# Redesigning a minibinder for Enterocin A Immunity

The binder covers a mostly helical surface of Enterocin A Immunity from Ligilactobacillus, where aromatic and aliphatic side chains lie among polar and charged ones.

Target sequence: MKQTTPYQLERARTYRAEAQRAIEYILSNDDFNKAKLILKSLKRSINAEINMSDDEDSAYVKLLVAINQDLDGKKDAFFQLEIIRNGFFKFITAQTGSSDANR

Starting binder, 85 residues: MKSIAEIVEEIKEKYNEKEAIELFGKSLDRIAELEDKYDKYGDMENFPEKDELRSLYHLVMALYTYLNEEFGFDSFEDIDKAFNQ

Here is the predicted structure of the unmutated complex.
Amino acid sequence: MKQTTPYQLERARTYRAEAQRAIEYILSNDDFNKAKLILKSLKRSINAEINMSDDEDSAYVKLLVAINQDLDGKKDAFFQLEIIRNGFFKFITAQTGSSDANR
Amino acid sequence: MKSIAEIVEEIKEKYNEKEAIELFGKSLDRIAELEDKYDKYGDMENFPEKDELRSLYHLVMALYTYLNEEFGFDSFEDIDKAFNQ
């Protein structure tokens, strides 16, 4: 199995953290519009990274594709953010064990 | 406002697995409706249904927590699939 690179792992942590922050904006009612902008940025970044990748067999790229597919057809921002957060959380946990998959 | 943990304790007293899945799915459907309405207002302060929307987000998180901890659902997607079956 091809190992996940340190770069890919750091990307996954960033995706999870950004999704979590947007969810917190929603739950705390701090700035709903900012949460939606974060979601839009995350979706664009995931899609761009899929399109630039030449390694379709890596676990990381397969995760990006799976998340992108799960987002399809979901209309509310809250569900979409949680799909992103949880998808990357599970990936980080699988790559590093539970100690480093901080939510 | 009640914490998510307090809502979870209320859910445990009121709902079994099937009822919680149904409420989760219906609550997400209502969230989708309210978010679509919110897009037309653009400002939470003037959104008439803001309190309902806030409550639904917290309810959904509490339902997920209950379903995850007690019944082993690992994602919103898994619960949503069960709701739509």

Every effect reported here rests on a computed score for a predicted interface, so neither structures nor outcomes are measured. Each round modifies the template, the best design so far. Substituted residues belong to the binder, and the partners they touch belong to the target.

## Round 1

What follows from Met44 to Asn, in a loop resting against target Phe32?

Prediction: The score is essentially unchanged. Asn44 finds no steady partner and binder Gly42 loses its hydrogen bond to target Asn33, suggesting that these loop contacts contribute little.

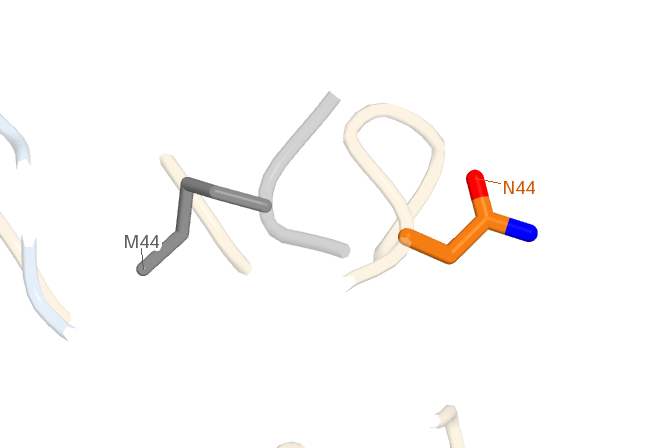
Met44 to Asn, old side chain gray and new orange, with no target residue (otherwise blue) near enough to draw. The close-ups each come from a single predicted structure, whose polar contacts are dashed; the text counts only contacts that most of the models share.

## Round 2

Binder Gly42 hydrogen-bonds to Asn33, Arg54 touches Asn29, and Phe76 meets Phe78, Phe79 and Glu82. What about Gly42 to Thr, Arg54 to Asn and Phe76 to Tyr?

Prediction: The variant is far inferior by the score. Thr42 disengages, Asn54 only grazes Ile26, and Tyr76 loses Phe78. A hydroxyl may suit that aromatic patch poorly, though no substitution is isolated.

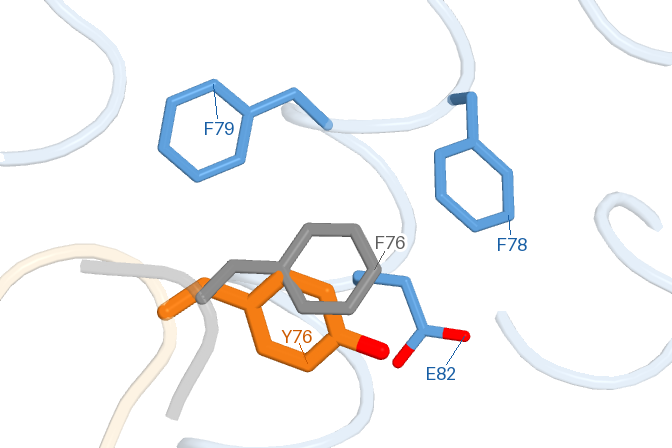
Phe76 to Tyr beside target Phe78, Phe79 and Glu82.

## Round 3

Binder Glu35 touches Phe32 and Asp76 and hydrogen-bonds to Ala77's backbone, while Leu53 has no steady partner. How do Glu35 to Leu, Leu53 to Met and, at the aromatic patch, Phe76 to Arg fare?

Prediction: They score as far inferior. The binder cannot be placed reliably, so contacts offer no explanation.

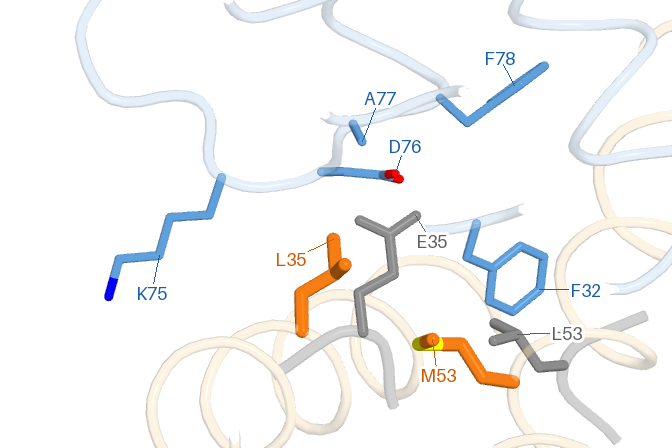
Glu35 to Leu and Leu53 to Met, with target Phe32, Asp76 and Ala77.

## Round 4

What comes of Glu35 to Asn beside target Ala77, Arg54 to Leu beside Asn29, and Met61 to Trp over Leu27 and Phe78?

Prediction: By the score, this is inferior. Leu54 and Trp61 reach more of the target, but the shorter Asn35 loses the Ala77 hydrogen bond, which may outweigh the added packing.

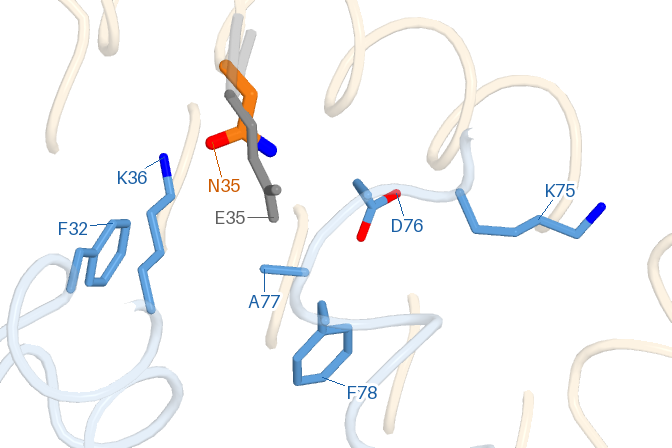
Glu35 to Asn near target Lys36, Asp76 and Ala77.

## Round 5

In helix 3, what does Arg54 to Tyr do where arginine lies against target Asn29?

Prediction: Tyrosine is superior by the score and enters the template. It hydrogen-bonds to Leu27's backbone and lies against Ser28 and Asn29, probably fitting this helix end better than flexible arginine.

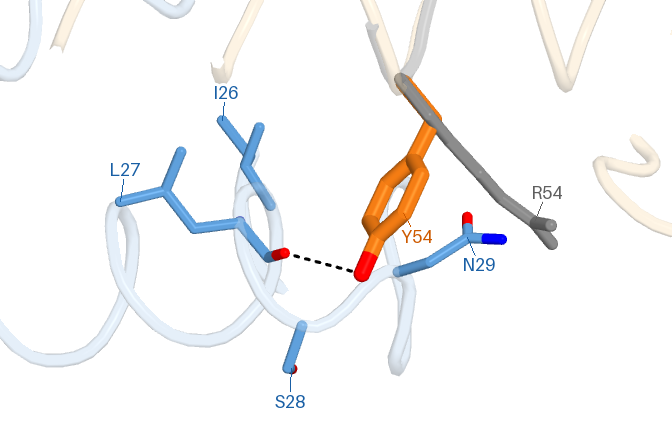
Arg54 to Tyr with target Leu27, Ser28 and Asn29.

## Round 6

Binder Tyr57 touches Ile26 and Phe78, and Asp80 touches Phe79. What happens with Tyr57 to Leu and Asp80 to Tyr?

Prediction: The pair scores as inferior. Both keep their partners and Leu57 adds Phe32, but binder His58 loses its hydrogen bond to Leu27, perhaps reflecting a shifted fit.

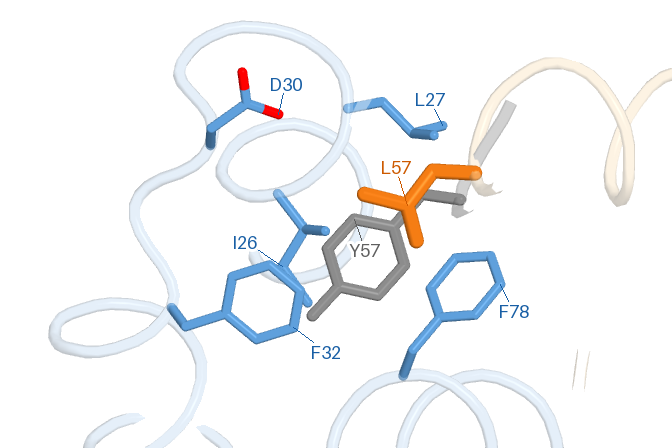
Tyr57 to Leu among target Ile26, Phe32 and Phe78.

## Round 7

Binder Tyr54 and His58 hydrogen-bond to Leu27's backbone, while Glu77 in helix 4 touches Phe79 and Ile83 near Asp70. What about Tyr54 to His, His58 to Phe and Glu77 to Leu?

Prediction: The score rates this superior, and all three carry forward. His54 keeps the bond, Phe58 rests on Leu27, and Leu77 contacts Asp70, Phe79 and Ile83. Relief of repulsion from Asp70 plausibly contributes.

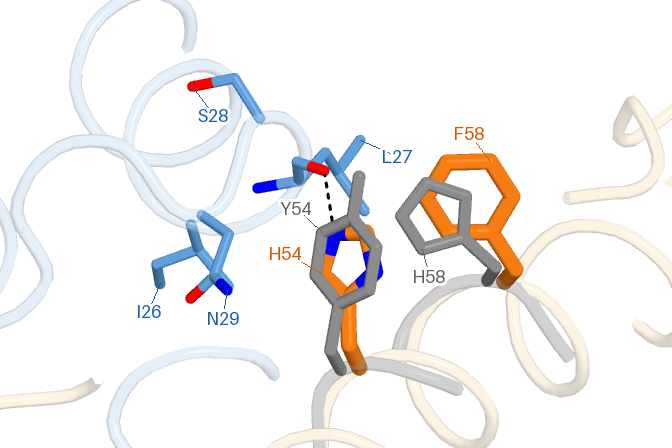
Tyr54 to His and His58 to Phe beside target Leu27 and Asn29.

## Round 8

Binder Tyr38 hydrogen-bonds to Asn33, Tyr64 lacks a steady partner, and Leu77 covers Phe79 and Ile83. How do Tyr38 to Phe, Tyr64 to Leu and Leu77 to Met compare?

Prediction: They are far inferior by the score. Phe38 retains packing without the hydrogen bond, Leu64 grazes Glu82, and Met77 adds Lys74. These small changes leave the cause unclear.

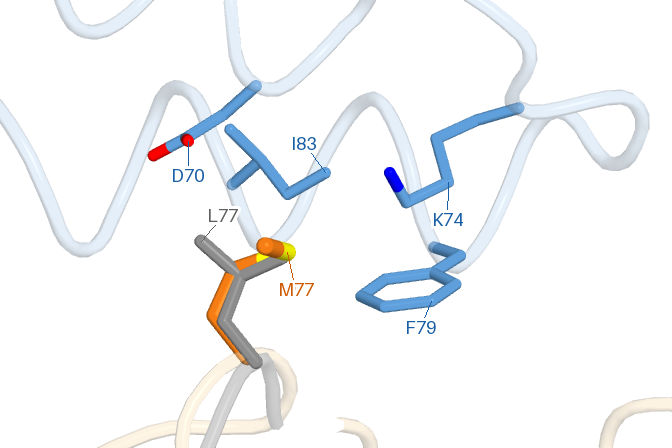
Leu77 to Met with target Asp70, Lys74, Phe79 and Ile83.

## Round 9

What follows from Gly42 to Ser near target Asn33, plus Tyr57 to Leu and Phe76 to Tyr, both on Phe78?

Prediction: A far inferior score results. Tyr76 keeps its partners, but Leu57 trades Ile26 for Leu27 and Phe32, and binder Val60 leaves Phe78. Both Leu57 variants fall behind, hinting that the larger ring helps seat helix 3.

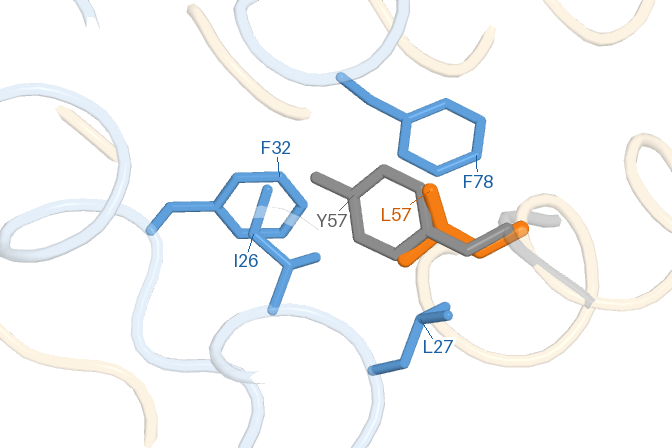
Tyr57 to Leu near target Ile26, Leu27, Phe32 and Phe78.

## Round 10

What does Asp74 to Glu do in a loop whose backbone hydrogen-bonds to target Lys90?

Prediction: The score is about level, and the template stays. Glu74 only brushes Asn86 and Lys90, so that bond seems dispensable.

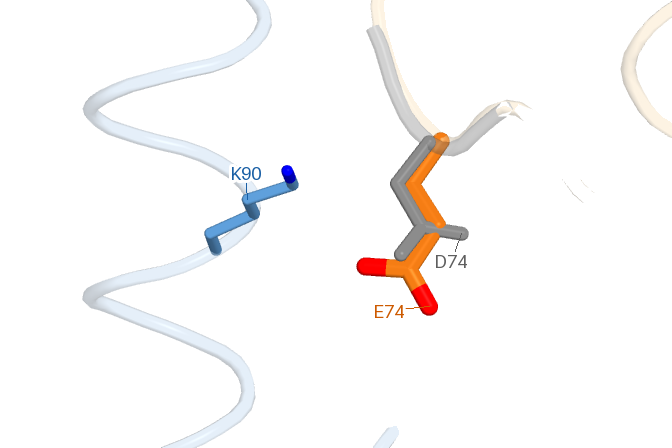
Asp74 to Glu beside target Lys90.

## Round 11

Binder Leu28 and Leu77 touch Phe79, and His54 hydrogen-bonds to Leu27. What about Leu28 to Ser, His54 to Arg and Leu77 to Glu?

Prediction: This combination scores as far inferior. Ser28 scarcely reaches Phe79, Arg54 disengages, and Glu77 sits near Asp70 without packing. Lost nonpolar contact and charge repulsion are likely causes.

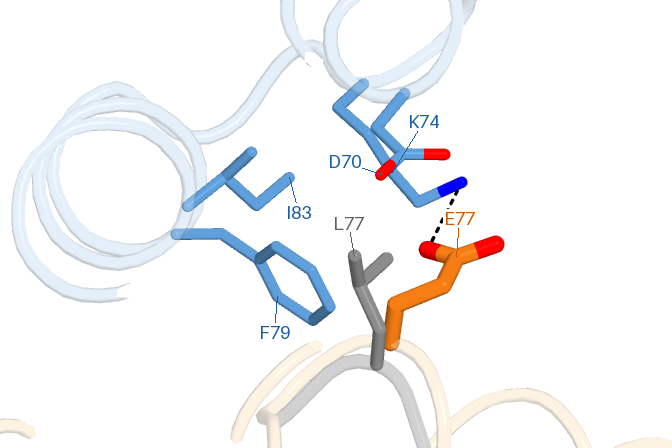
Leu77 to Glu with target Asp70, Phe79 and Ile83.

## Round 12

What if Ala32 to Arg, at the fringe of target Asp76, joins Tyr38 to Phe by Asn33 and Leu77 to Met by Phe79?

Prediction: The score is comparable, leaving the template unchanged. Arg32 reaches Lys74 and Lys75, while Phe38 and Met77 preserve packing. This points to Tyr64 to Leu as round 8's problem, unless Arg32 compensates here.

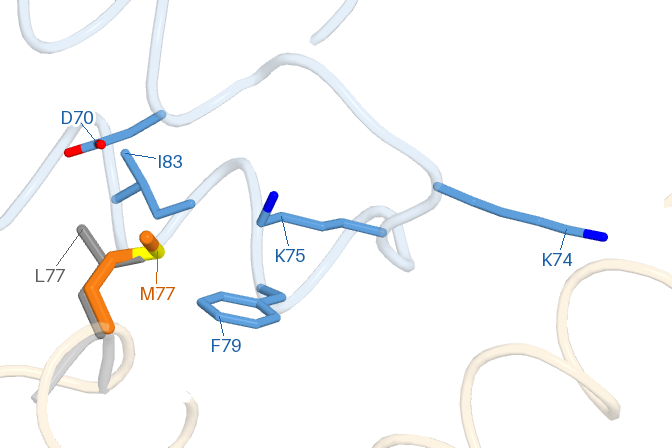
Leu77 to Met among target Asp70, Phe79 and Ile83.

## Round 13

Binder Glu35 hydrogen-bonds to Ala77, and Phe58 covers Leu27. How do Glu35 to Phe and Phe58 to Glu fare?

Prediction: By the score, they are far inferior. Phe35 touches Phe32, Lys36 and Ala77 but cannot make the hydrogen bond, and Glu58 leaves Leu27. Either loss could matter.

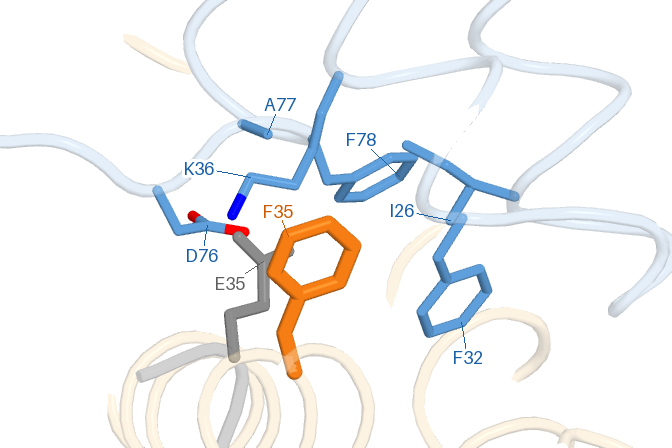
Glu35 to Phe beside target Phe32, Lys36 and Ala77.

## Round 14

What happens when His54 to Arg, by target Leu27, and Leu77 to Glu, by Asp70, restore two starting residues?

Prediction: The result is far inferior by the score. Arg54 hydrogen-bonds to the backbones of Leu27 and Ser28 and pairs with Asp30, while Glu77 still touches Phe79 and Ile83. Suspicion therefore falls on placing an acid beside Asp70.

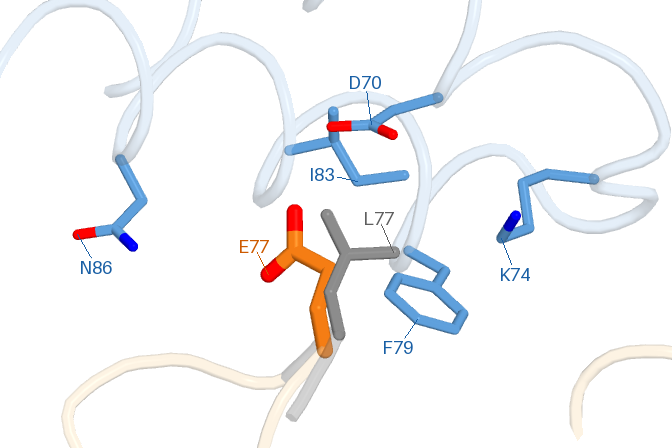
Leu77 to Glu near target Asp70, Phe79 and Ile83.

## Round 15

Binder Tyr38 touches Phe32 and Asn33, and Leu77 touches Asp70, Phe79 and Ile83. What about Tyr38 to Phe with Leu77 to Phe?

Prediction: The score marks this far inferior. Phe38 again lacks the Asn33 hydrogen bond, and Phe77 keeps only Asp70. Since round 12 tolerates Phe38, a rigid ring at 77 probably fits poorly.

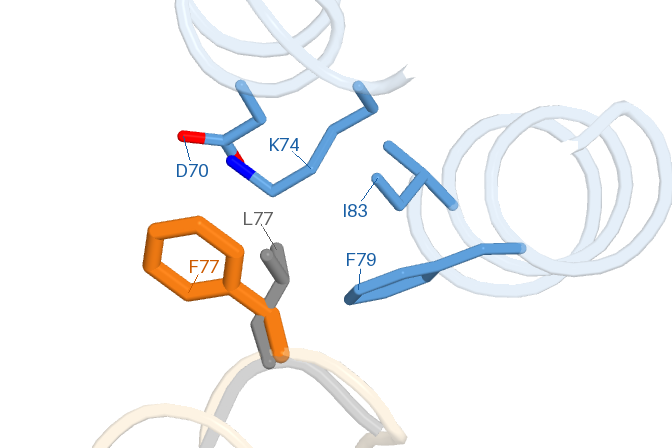
Leu77 to Phe with target Asp70, Phe79 and Ile83.

## Round 16

Binder Leu28 in helix 2 rests on Phe79, and Val60 in helix 3 on Phe78. What comes of Leu28 to Thr and Val60 to Arg?

Prediction: Superior by the score, this becomes the template. Thr28 retains Phe79, and Arg60 forms a salt bridge with Asp76. Binder Phe24 also gains Phe79, and binder Asp80 pairs with Lys75. The added charge pairing may explain the gain, though neither substitution is tested alone.

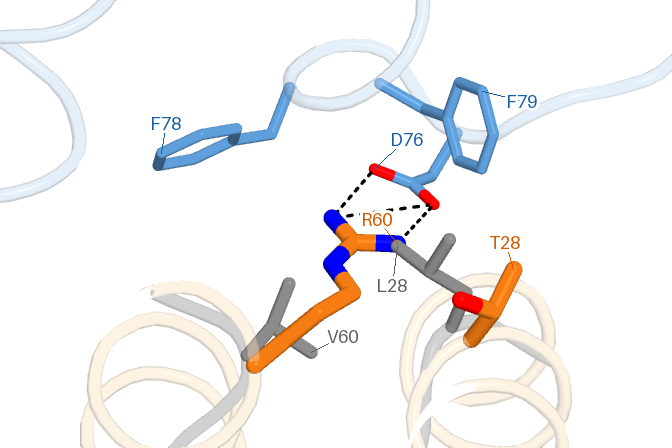
Leu28 to Thr and Val60 to Arg with target Asp76, Phe78 and Phe79.

## Round 17

Binder Ala32 grazes Asp76, while Glu35 and Gly42 hydrogen-bond to Ala77 and Asn33, respectively. How do Ala32 to Tyr, Glu35 to Ile and Gly42 to Tyr compare?

Prediction: They score as inferior. Tyr32 hydrogen-bonds to the backbones of Lys74 and Lys75, but Ile35 loses Phe32 and Ala77, and Tyr42 disengages. Replacing Glu35 is again a plausible cost.

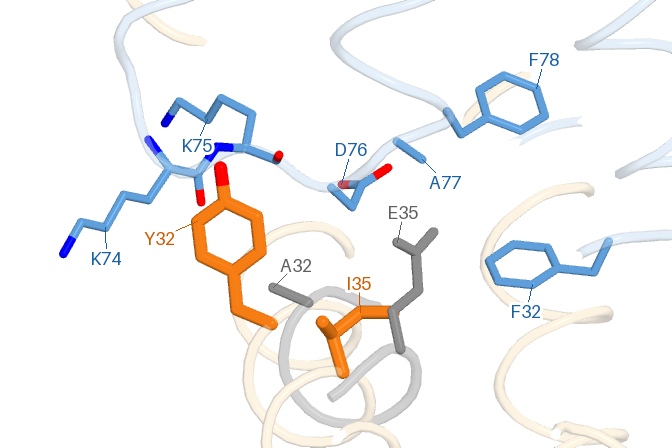
Glu35 to Ile and Ala32 to Tyr near target Lys74, Lys75, Asp76 and Ala77.

## Round 18

Binder Ile31 touches Asp76, and Asp74's backbone hydrogen-bonds to Asn86 and Lys90. What about Ile31 to His and Asp74 to Ser?

Prediction: The design is far inferior by the score, and its placement is uncertain. Histidine might disturb helix 2 packing, but there are no dependable contacts to check.

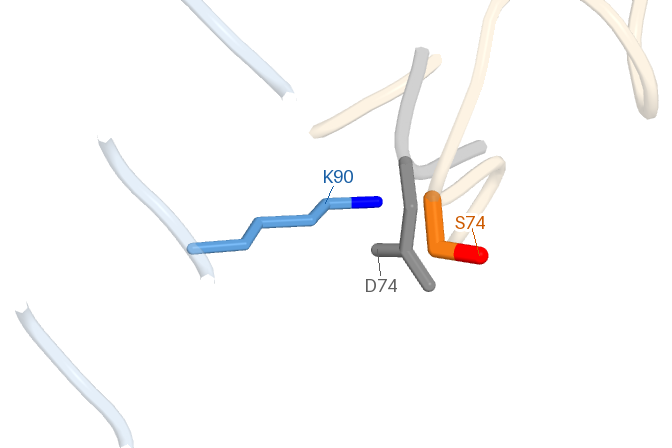
Asp74 to Ser, overlaid on the template's pose, beside target Lys90.

## Round 19

What follows from Ala32 to Gly near target Asp76, Phe58 to Gln on Leu27, and Phe76 to Leu on Phe78, Phe79 and Glu82?

Prediction: The score is far inferior. Gly32 has no steady partner, Gln58 exchanges packing for a hydrogen bond to Leu27's backbone, and Leu76 loses Phe78. Reduced aromatic packing and a helix loosened by glycine could both contribute.

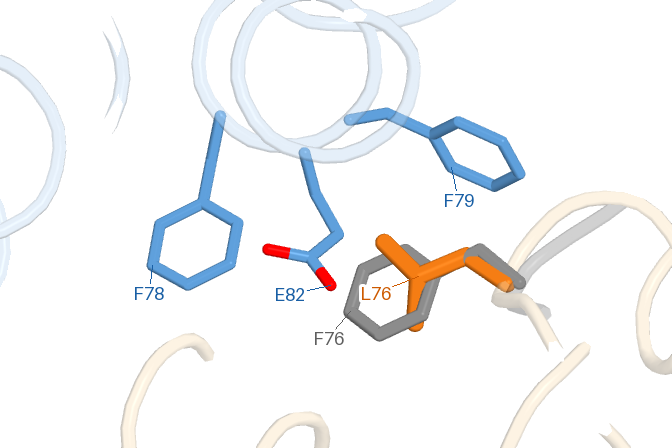
Phe76 to Leu beside target Phe78, Phe79 and Glu82.

## Which design leads overall?

The round 16 template leads, far superior to the start by the score and with a confidently predicted interface. Its net substitutions are Leu28 to Thr, Arg54 to His, His58 to Phe, Val60 to Arg and Glu77 to Leu.

Final binder: MKSIAEIVEEIKEKYNEKEAIELFGKSTDRIAELEDKYDKYGDMENFPEKDELHSLYFLRMALYTYLNEEFGFDSFLDIDKAFNQ

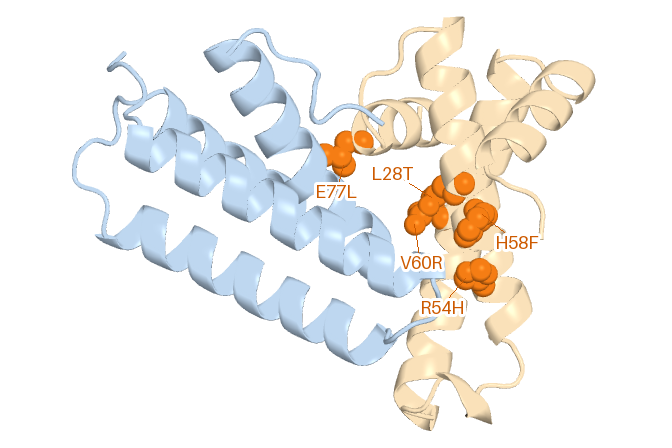
The final complex, target pale blue and binder pale orange, with side chains that differ from the start as orange spheres.

## What does this target want from a binder?

The predictions favor nonpolar cover for target Ile26, Leu27, Phe78, Phe79 and Ile83, supplied by binder Tyr57, Phe58, Met61, Phe76 and an aliphatic residue such as leucine at 77. Around this core, they favor binder Glu35 bonding to the backbone of target Ala77, a hydrogen-bonding ring at 54 facing Leu27, and Arg60 and Asp80 pairing with target Asp76 and Lys75. Binder loop positions 44 and 74 each tolerate the single substitution tried.

Most evidence comes from combined substitutions, so individual preferences remain inferences. On the binder, the predictions discourage an acid or aromatic ring at 77, replacing Glu35, and giving up the rings at 57, 58, 76 and possibly 64, even when new contacts appear in exchange.